# Editing an antibody Fv against a BRO-N domain-containing protein

A surface that mixes hydrophobic side chains, charges of both signs and exposed backbone asks a binder to bury carbon without leaving polar groups unpartnered. A BRO-N domain-containing protein from Nostocaceae posed this problem to an antibody Fv. Nothing here was measured: every structure and outcome was computed.

Target sequence: MSDLSVFVFESQQVRFVGTPEKPEWVAADVCAILEIKNPNDALGSFDEDERGLANVYTPVDDNPQGQEMLTVTEAGLNKHFSLSL

Starting Fv: VH: QVQLQQSGPRLVRPSQTLSLTCAISGDSISEDYTVWSWIRQSPSRGLEWLGRTIHLKSWRNDYAVSVKSRITVNPDTSRNQFTLQLNSVTPEDTALYYCARSQIPVGPDDNNYFDYWGQGTLVTVSS VL: QSALTQPASVSGSPGQSITISCTGTSSDIRTFGYINWYQQHPDKAPKVLLYETNKRASGVSSRFSGSKSGNTASLTISGLQAEDQADYHCSSYMDKTGYVFGGGTKLTVL

The predicted pose of the binder on its target:
Amino acid sequence: MSDLSVFVFESQQVRFVGTPEKPEWVAADVCAILEIKNPNDALGSFDEDERGLANVYTPVDDNPQGQEMLTVTEAGLNKHFSLSL
Amino acid sequence: QVQLQQSGPRLVRPSQTLSLTCAISGDSISEDYTVWSWIRQSPSRGLEWLGRTIHLKSWRNDYAVSVKSRITVNPDTSRNQFTLQLNSVTPEDTALYYCARSQIPVGPDDNNYFDYWGQGTLVTVSS
Amino acid sequence: QSALTQPASVSGSPGQSITISCTGTSSDIRTFGYINWYQQHPDKAPKVLLYETNKRASGVSSRFSGSKSGNTASLTISGLQAEDQADYHCSSYMDKTGYVFGGGTKLTVL
Repeated sequence: MSDLSVFVFESQQVRFVGTPEKPEWVAADVCAILEIKNPNDALGSFDEDERGLANVYTPVDDNPQGQEMLTVTEAGLNKHFSLSL
Repeated sequence: QVQLQQSGPRLVRPSQTLSLTCAISGDSISEDYTVWSWIRQSPSRGLEWLGRTIHLKSWRNDYAVSVKSRITVNPDTSRNQFTLQLNSVTPEDTALYYCARSQIPVGPDDNNYFDYWGQGTLVTVSS
Repeated sequence: QSALTQPASVSGSPGQSITISCTGTSSDIRTFGYINWYQQHPDKAPKVLLYETNKRASGVSSRFSGSKSGNTASLTISGLQAEDQADYHCSSYMDKTGYVFGGGTKLTVL
């Protein structure tokens, strides 16, 4: 079961949805921080171990709102964006 | 311009396999982040999602718990189509079957609703 | 599926506003997230009206609006018109279950 956490990177939020053993982050948030104009192209070449799918919940007034979103793994961040979080 | 065209038999006998095909035009079945689902509709259950196939460099399938033991969804890239196979049908499987497209959100402006639907195929399961 | 409950029918007169509810019936908070709303005319496939609870899909009239309070999402149709007569379905994605639809609401315009 993944916990929803928010990391702050360069004054922007990145949602964490993995575990300490298998960290994952919301792909849209990573792309927004990196100012990637075409996220579909940037993420299209990722291998299976570099991305995943997770239900991402955001608290809103005691009622979590969630949807299924694409995630990136630590491997994906490191290989494609040279980032280690 | 995306169109989903369904085909398959309209009558299936109990205990047999229900097979339906959804042919895609105006899009590629192997487009990344695109989700291809089967959904059925009956008076007693309303709309009911059955399962999906997704191309994320390789194919991933997810199935509703209620049918997981009996369902297979198969992509066919050479024909740009995907199929539903539902084994061991009973009269409770009588329904109007739809194929539908959705997406996994990648960017901030993306969404995940079912934006294109097939025309529907009414399948009756009876002896 | 018992996770999302809608009234079986609602009715209204042209020009009125009506509201269709969609209520989560499980205490599991993962079963009631963002709500999508679909309109379905007879003999037609569903067509999306709202997504992410309150955002209009492209080309959808501003007469359609959505909200959520507690465990209940609402679709409101203002300025009711004859062509609004249709079935309306809510849906949500639920972890480990997949997509779930409400039972549907038949709107009659009198």

Numbering runs sequentially along each chain, without an antibody scheme. Binder residues carry VH or VL, and residues with neither label belong to the target.

At the start, VH Tyr33, VH Ile104 and VH Val106 covered a hydrophobic patch comprising Pro39, Leu43, Leu53 and Leu70. Salt bridges linked VH to Asp47, Arg51 and Glu68, while VL lay along Asn55, Tyr57 and the strand from Gln65 to Glu68. This Fv was the first lead, and each variant was built on the current lead and compared with it.

## VH Gly107 to Pro, VL Glu52 to Lys

These edits left predicted binding where it was. The proline rested against Ala28, which glycine had only grazed, but VH Val106 lost Pro39. The lysine, like the glutamate before it, hardly reached Gln67. Neither edit was kept.

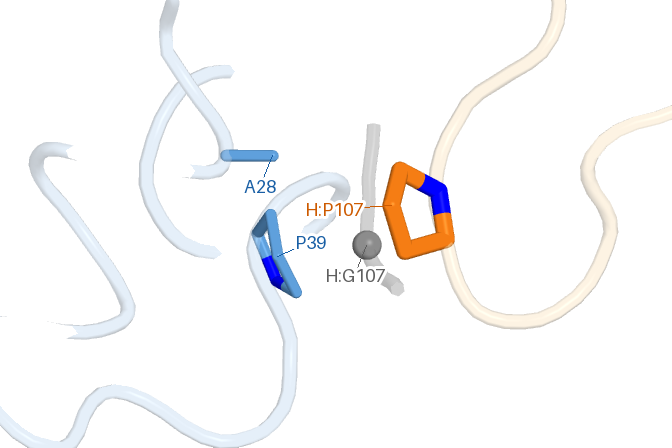
VH Gly107 to Pro, with the old side chain gray, the new one orange, and target Ala28 and Pro39 blue. Dashes in these pictures mark polar contacts in a single prediction; the text counts only contacts that most of the models share.

## VH Gly107 to Phe, VL Arg30 to Lys

This variant was predicted to preserve affinity. The phenyl ring met Pro39 and Asn40 while VH Val106 again lost Pro39, suggesting an even exchange. The lysine retained arginine's backbone hydrogen bond to Tyr57. The current lead stayed.

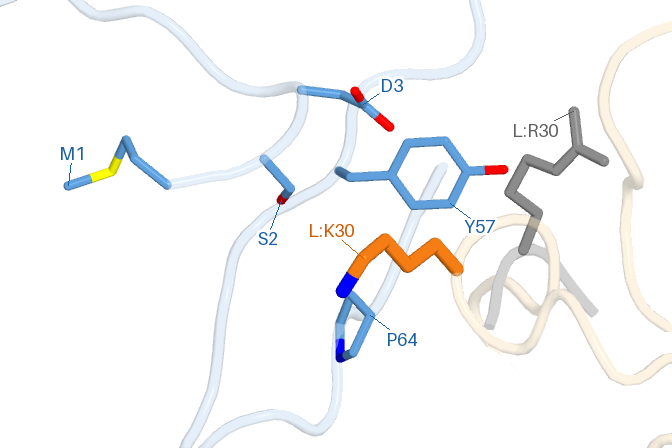
VL Arg30 to Lys, with target Ser2, Tyr57 and Pro64.

## VH Tyr33 to Asn, VH Pro105 to Leu

Modelled affinity seemed about the same as the current lead's. Asparagine bonded to Asn40 but gave up the ring's contacts with Leu43 and Leu70. Leucine reached Met69 and, having the amide hydrogen that proline lacks, formed a backbone hydrogen bond with Leu70. Gain and loss may have cancelled, and the pair was set aside.

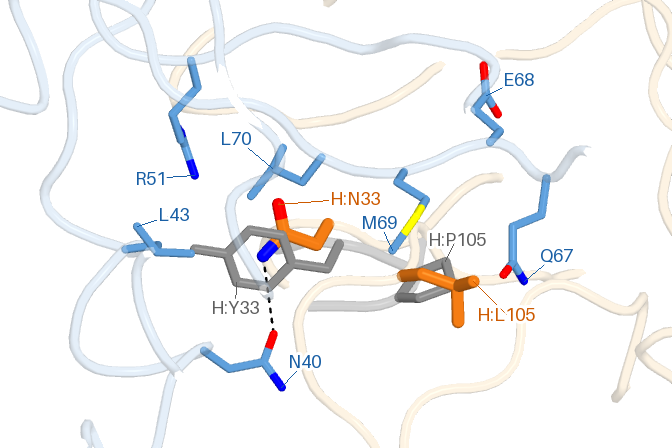
VH Tyr33 to Asn and VH Pro105 to Leu, with target Asn40, Leu43, Met69 and Leu70.

## VH Pro105 to Ile, VH Val106 to His

Together, these edits produced a large favorable shift in predicted binding, and the variant became the current lead. Isoleucine added Met69 and the backbone bond with Leu70, this time with VH Tyr33 present. Histidine added contact with Leu43, a hydrogen bond to Asn40 and a backbone bond with Ala28. Anchoring the loop's main chain plausibly helped, though the edits' shares could not be separated.

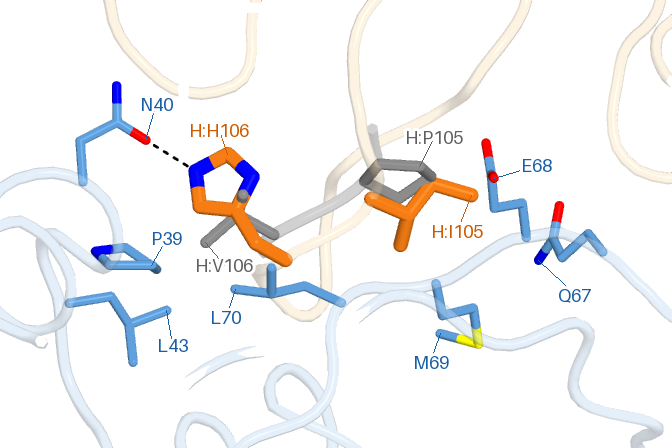
VH Pro105 to Ile and VH Val106 to His, with target Asn40, Leu43, Met69 and Leu70.

## VH Ser58 to Arg, VH Pro108 to Leu

The prediction classed this variant as strongly affinity-lowering, and it was dropped. Arginine turned a hydrogen bond with Glu48 into a salt bridge, and leucine touched Ala28 as well as Ala32. Those gains did not explain the result. Removing proline may have loosened the loop, and VL lost hydrogen bonds to Gln67 and Pro64.

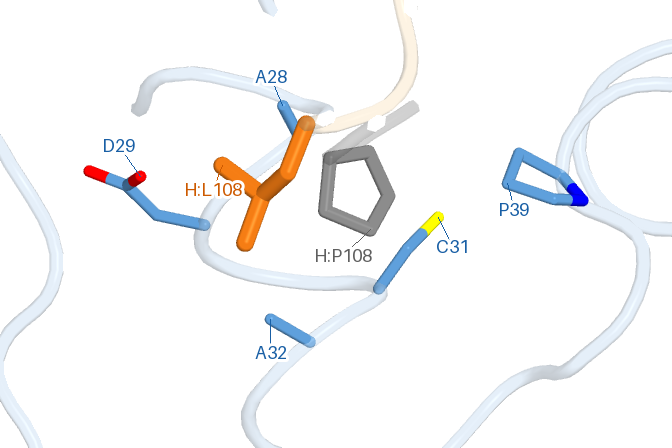
VH Pro108 to Leu, with target Ala28 and Ala32.

## VL Thr31 to Leu, VL Tyr93 to His

Computed affinity appeared unchanged, so the current lead stood. Leucine, like threonine, only brushed Tyr57. Histidine stayed against Glu68 but exchanged tyrosine's hydrogen bond there for bonds to Asn55, suggesting that another polar ring could serve.

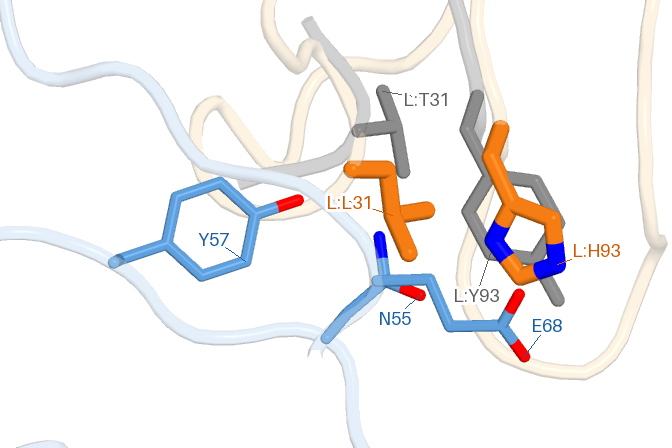
VL Thr31 to Leu and VL Tyr93 to His, with target Asn55, Tyr57 and Glu68.

## VH Leu56 to Met, VL Phe32 to Asn

This pair shifted predicted binding favorably, and both edits were carried forward. Methionine settled against Arg51 with a backbone hydrogen bond, where leucine had made little contact. Phenylalanine had skimmed the target, whereas asparagine bonded to Asn63 and the backbones of Pro64 and Gly66. A small amide can suit such a polar turn.

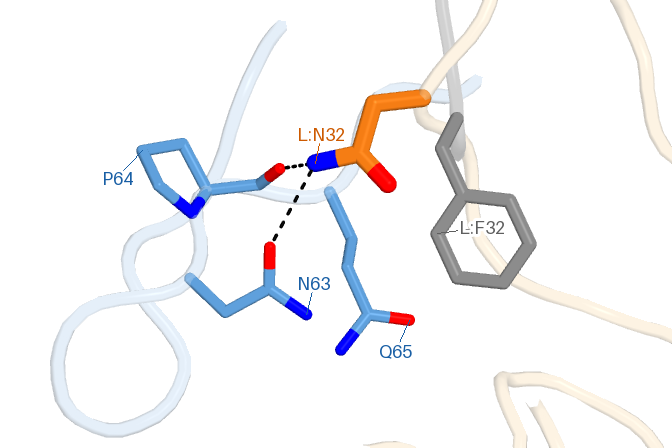
VL Phe32 to Asn, with target Asn63, Pro64 and Gln65.

## VL Ile29 to Val, VL Asn32 to Tyr

This variant was modelled as affinity-preserving and was not adopted. Valine touched Pro64 in place of Met1 and Tyr57, and tyrosine gave up asparagine's hydrogen bonds. VL Tyr34 and VL Lys68 gained contacts nearby, but why the losses cost so little remained unclear.

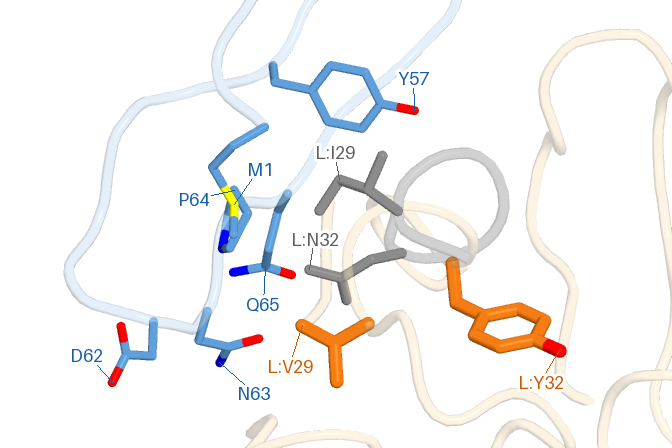
VL Ile29 to Val and VL Asn32 to Tyr, with target Met1, Tyr57, Asn63 and Pro64.

## VH Met56 to Glu, VL Tyr93 to Thr

Predicted affinity came out far below the current lead's, and both edits were discarded. Glutamate formed a salt bridge with Arg51, but the shorter threonine left Glu68 for Gly66 and Gln67, and VL Asn32 lost its bonds to Pro64 and Gly66. The disruption along VL may have outweighed the new charge pair.

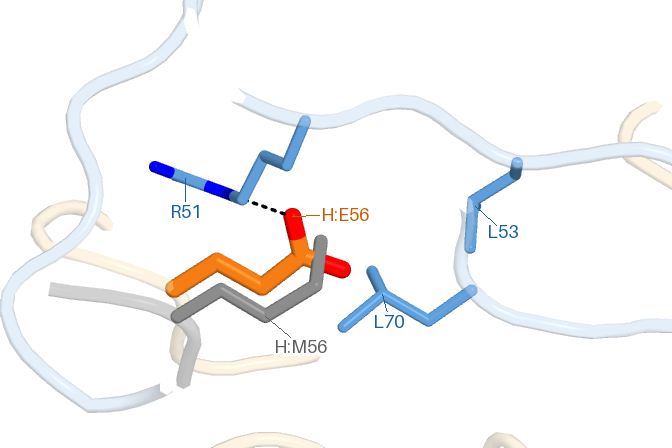
VH Met56 to Glu, with target Arg51, Leu53 and Leu70.

## VH His106 to Val, VL Gly33 to Leu

Placed in the current lead, these edits improved predicted binding, and both were kept. Valine lost Asn40 but held the Ala28 backbone bond and the hydrophobic patch, so neither required histidine. Leucine lay against Tyr57 and Gly66, where glycine had offered no side chain. That added burial may have driven the gain.

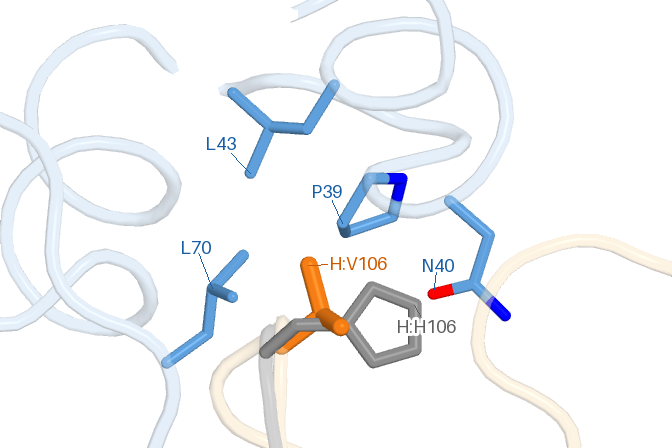
VH His106 to Val, with target Pro39, Asn40, Leu43 and Leu70.

## VH Gly107 to Ile, VL Asn32 to His

This variant was computed to be sharply affinity-lowering and went no further. Isoleucine reached Pro39, while histidine kept the Gly66 backbone bond but lost those to Asn63 and Pro64. Both positions had accepted larger residues earlier, so any crowding presumably depended on the edits adopted since.

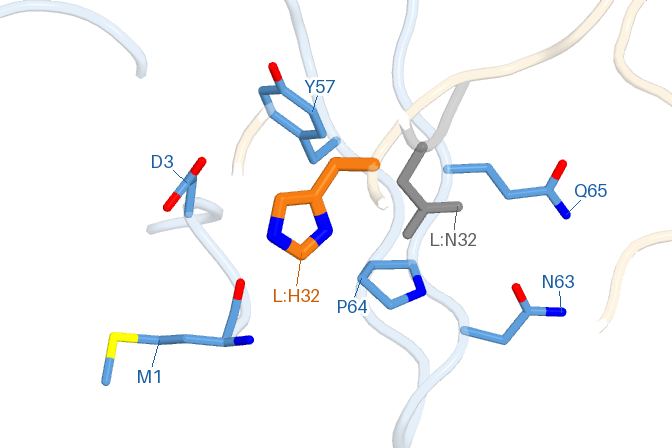
VL Asn32 to His, with target Asn63, Pro64 and Gln65.

## VH Arg52 to Tyr, VL Arg30 to Met

Modelled affinity seemed far lower, and the current lead remained. Tyrosine found no lasting partner to replace the salt bridge with Glu68. Neither residue at VL position 30 engaged the target steadily in this lead, making the lost charge pair the likelier cause.

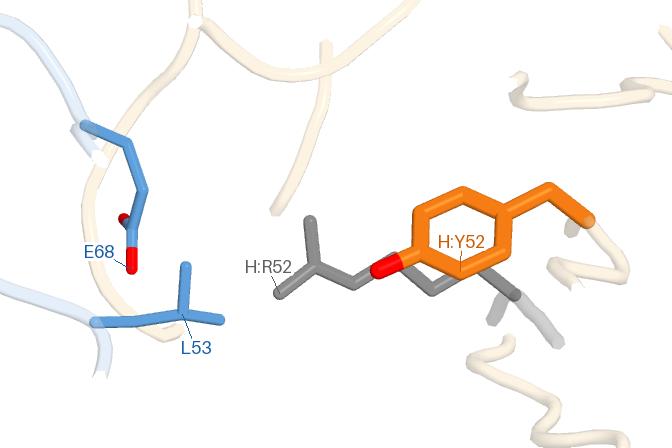
VH Arg52 to Tyr, with target Leu53 and Glu68.

## VH Asn112 to Tyr, VL Tyr34 to Lys

These edits caused a large unfavorable shift in predicted binding and were dropped. VH position 112 stayed at the margin of the interface. Lysine still met Gln65 and Gln67 but lost Gly66, including the backbone bond. The flat ring it replaced may have held the two main chains in register.

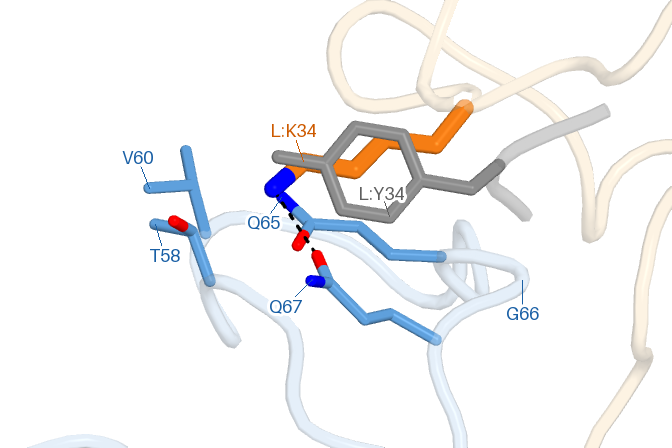
VL Tyr34 to Lys, with target Gln65, Gly66 and Gln67.

## VL Glu52 to Thr, VL Tyr93 to Phe

The prediction marked this variant as strongly affinity-lowering, and it was set aside. Threonine lost glutamate's hydrogen bond to Gln67. Phenylalanine remained against Glu68 but had no hydroxyl to bond with it. VL Tyr34 also lost its bond with Gly66, suggesting that the polar network along this strand had loosened.

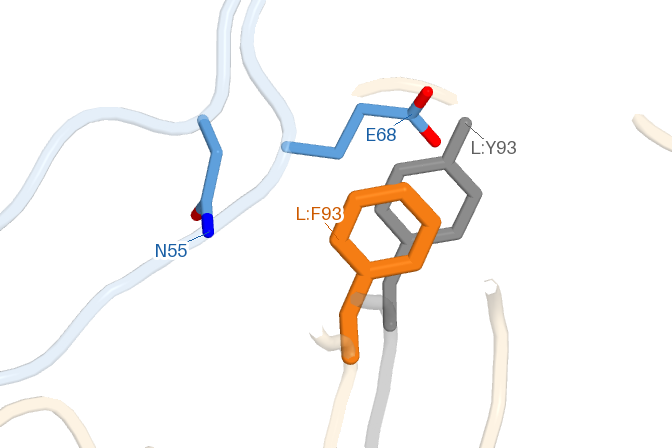
VL Tyr93 to Phe, with target Asn55 and Glu68.

## VL Tyr34 to Thr, VL Glu52 to Asn

Computed affinity appeared far lower than the current lead's, so neither edit was kept. Threonine still hydrogen-bonded to Gly66 and asparagine to Gln67, but each lost its predecessor's close packing with that partner. Hydrogen bonds alone were apparently not enough.

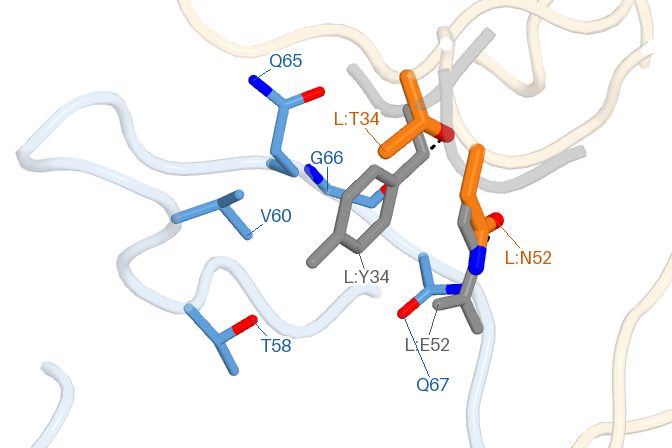
VL Tyr34 to Thr and VL Glu52 to Asn, with target Gln65, Gly66 and Gln67.

## VH Met56 to Leu, VL Asn32 to Tyr

This pair greatly weakened predicted binding and was discarded. Leucine preserved the backbone bond to Arg51, while tyrosine lost the bonds to Asn63, Pro64 and Gly66. The same tyrosine had been tolerated earlier. Perhaps VL Leu33 now left less room to adjust, although the accompanying edit also differed.

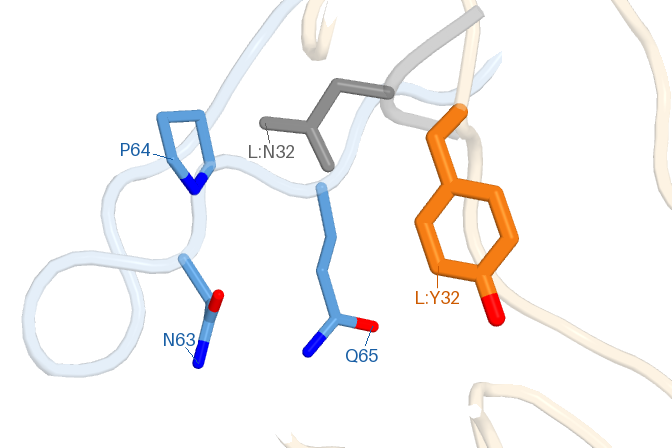
VL Asn32 to Tyr, with target Asn63, Pro64 and Gln65.

## VH Lys57 to His, VH Val106 to His

This variant was predicted to lower affinity, and the current lead stayed. VH His57 touched Phe46 and Asp47 but lacked lysine's salt bridge, as expected of a mostly neutral ring. VH His106 regained its bond to Asn40. Since it had featured in an earlier gain, the lost charge seemed the likelier cost.

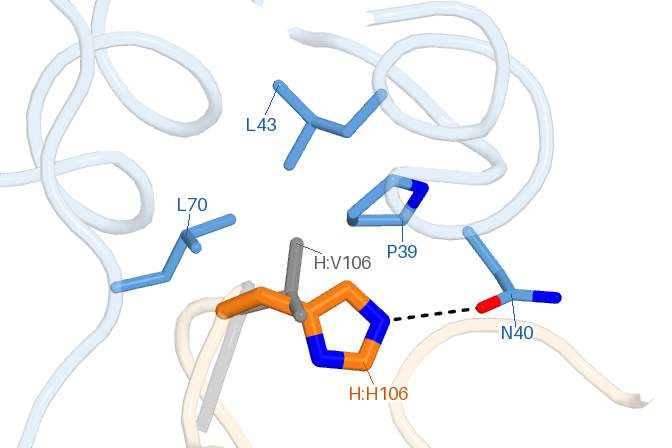
VH Val106 to His, with target Pro39, Asn40, Leu43 and Leu70.

## VL Tyr34 to Leu, VL Tyr93 to Arg

Modelled affinity seemed lower, and the edits were not adopted. Leucine lost contact and backbone pairing with Gly66. Arginine formed a salt bridge with Glu68 but gave up the bond to Asn55. The new charge pair may have compensated only partly.

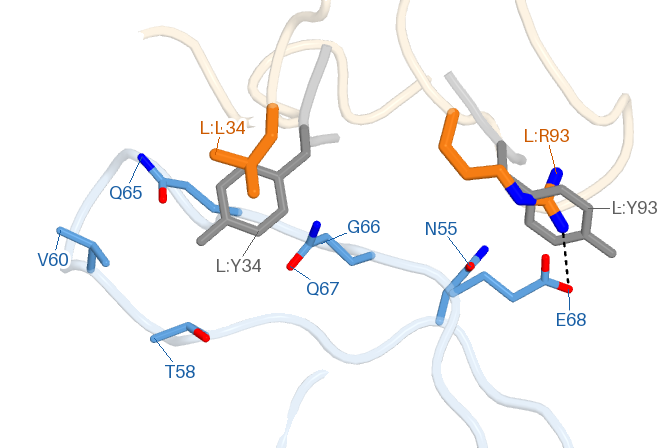
VL Tyr34 to Leu and VL Tyr93 to Arg, with target Asn55, Gly66 and Glu68.

## The resulting Fv

The best design overall carried VH Leu56 to Met, VH Pro105 to Ile, VL Phe32 to Asn and VL Gly33 to Leu, with VH position 106 back at valine. It was predicted to bind far better than the starting Fv, through a confidently modelled interface.

Final Fv: VH: QVQLQQSGPRLVRPSQTLSLTCAISGDSISEDYTVWSWIRQSPSRGLEWLGRTIHMKSWRNDYAVSVKSRITVNPDTSRNQFTLQLNSVTPEDTALYYCARSQIIVGPDDNNYFDYWGQGTLVTVSS VL: QSALTQPASVSGSPGQSITISCTGTSSDIRTNLYINWYQQHPDKAPKVLLYETNKRASGVSSRFSGSKSGNTASLTISGLQAEDQADYHCSSYMDKTGYVFGGGTKLTVL

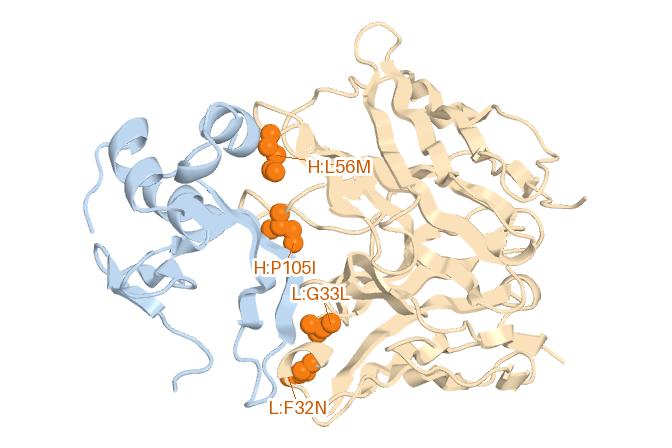
The whole final complex, with the target pale blue, the binder pale orange and side chains that differ from the start as orange spheres.

## What this target wants from a binder

Because edits came in pairs, preferences at single positions remain inferences. Over the hydrophobic patch, the predictions favored the ring of VH Tyr33 and aliphatic side chains at VH positions 104 to 106, with a main chain able to bond to Leu70 and Ala28. That argued against proline at VH position 105, while histidine was also workable at VH position 106. Around the patch, they favored positive charges at VH positions 52 and 57, facing Glu68 and Asp47, and VH Met56 beside Arg51.

Along the target's turn and strand, they favored a small amide at VL position 32, leucine at VL position 33, tyrosine at VL position 34, glutamate at VL position 52 and a hydrogen-bonding ring at VL position 93. They disfavored removing the salt bridges to Glu68 and Asp47, replacing those VL rings with non-aromatic side chains, and adding charge pairs at the expense of existing hydrogen bonds.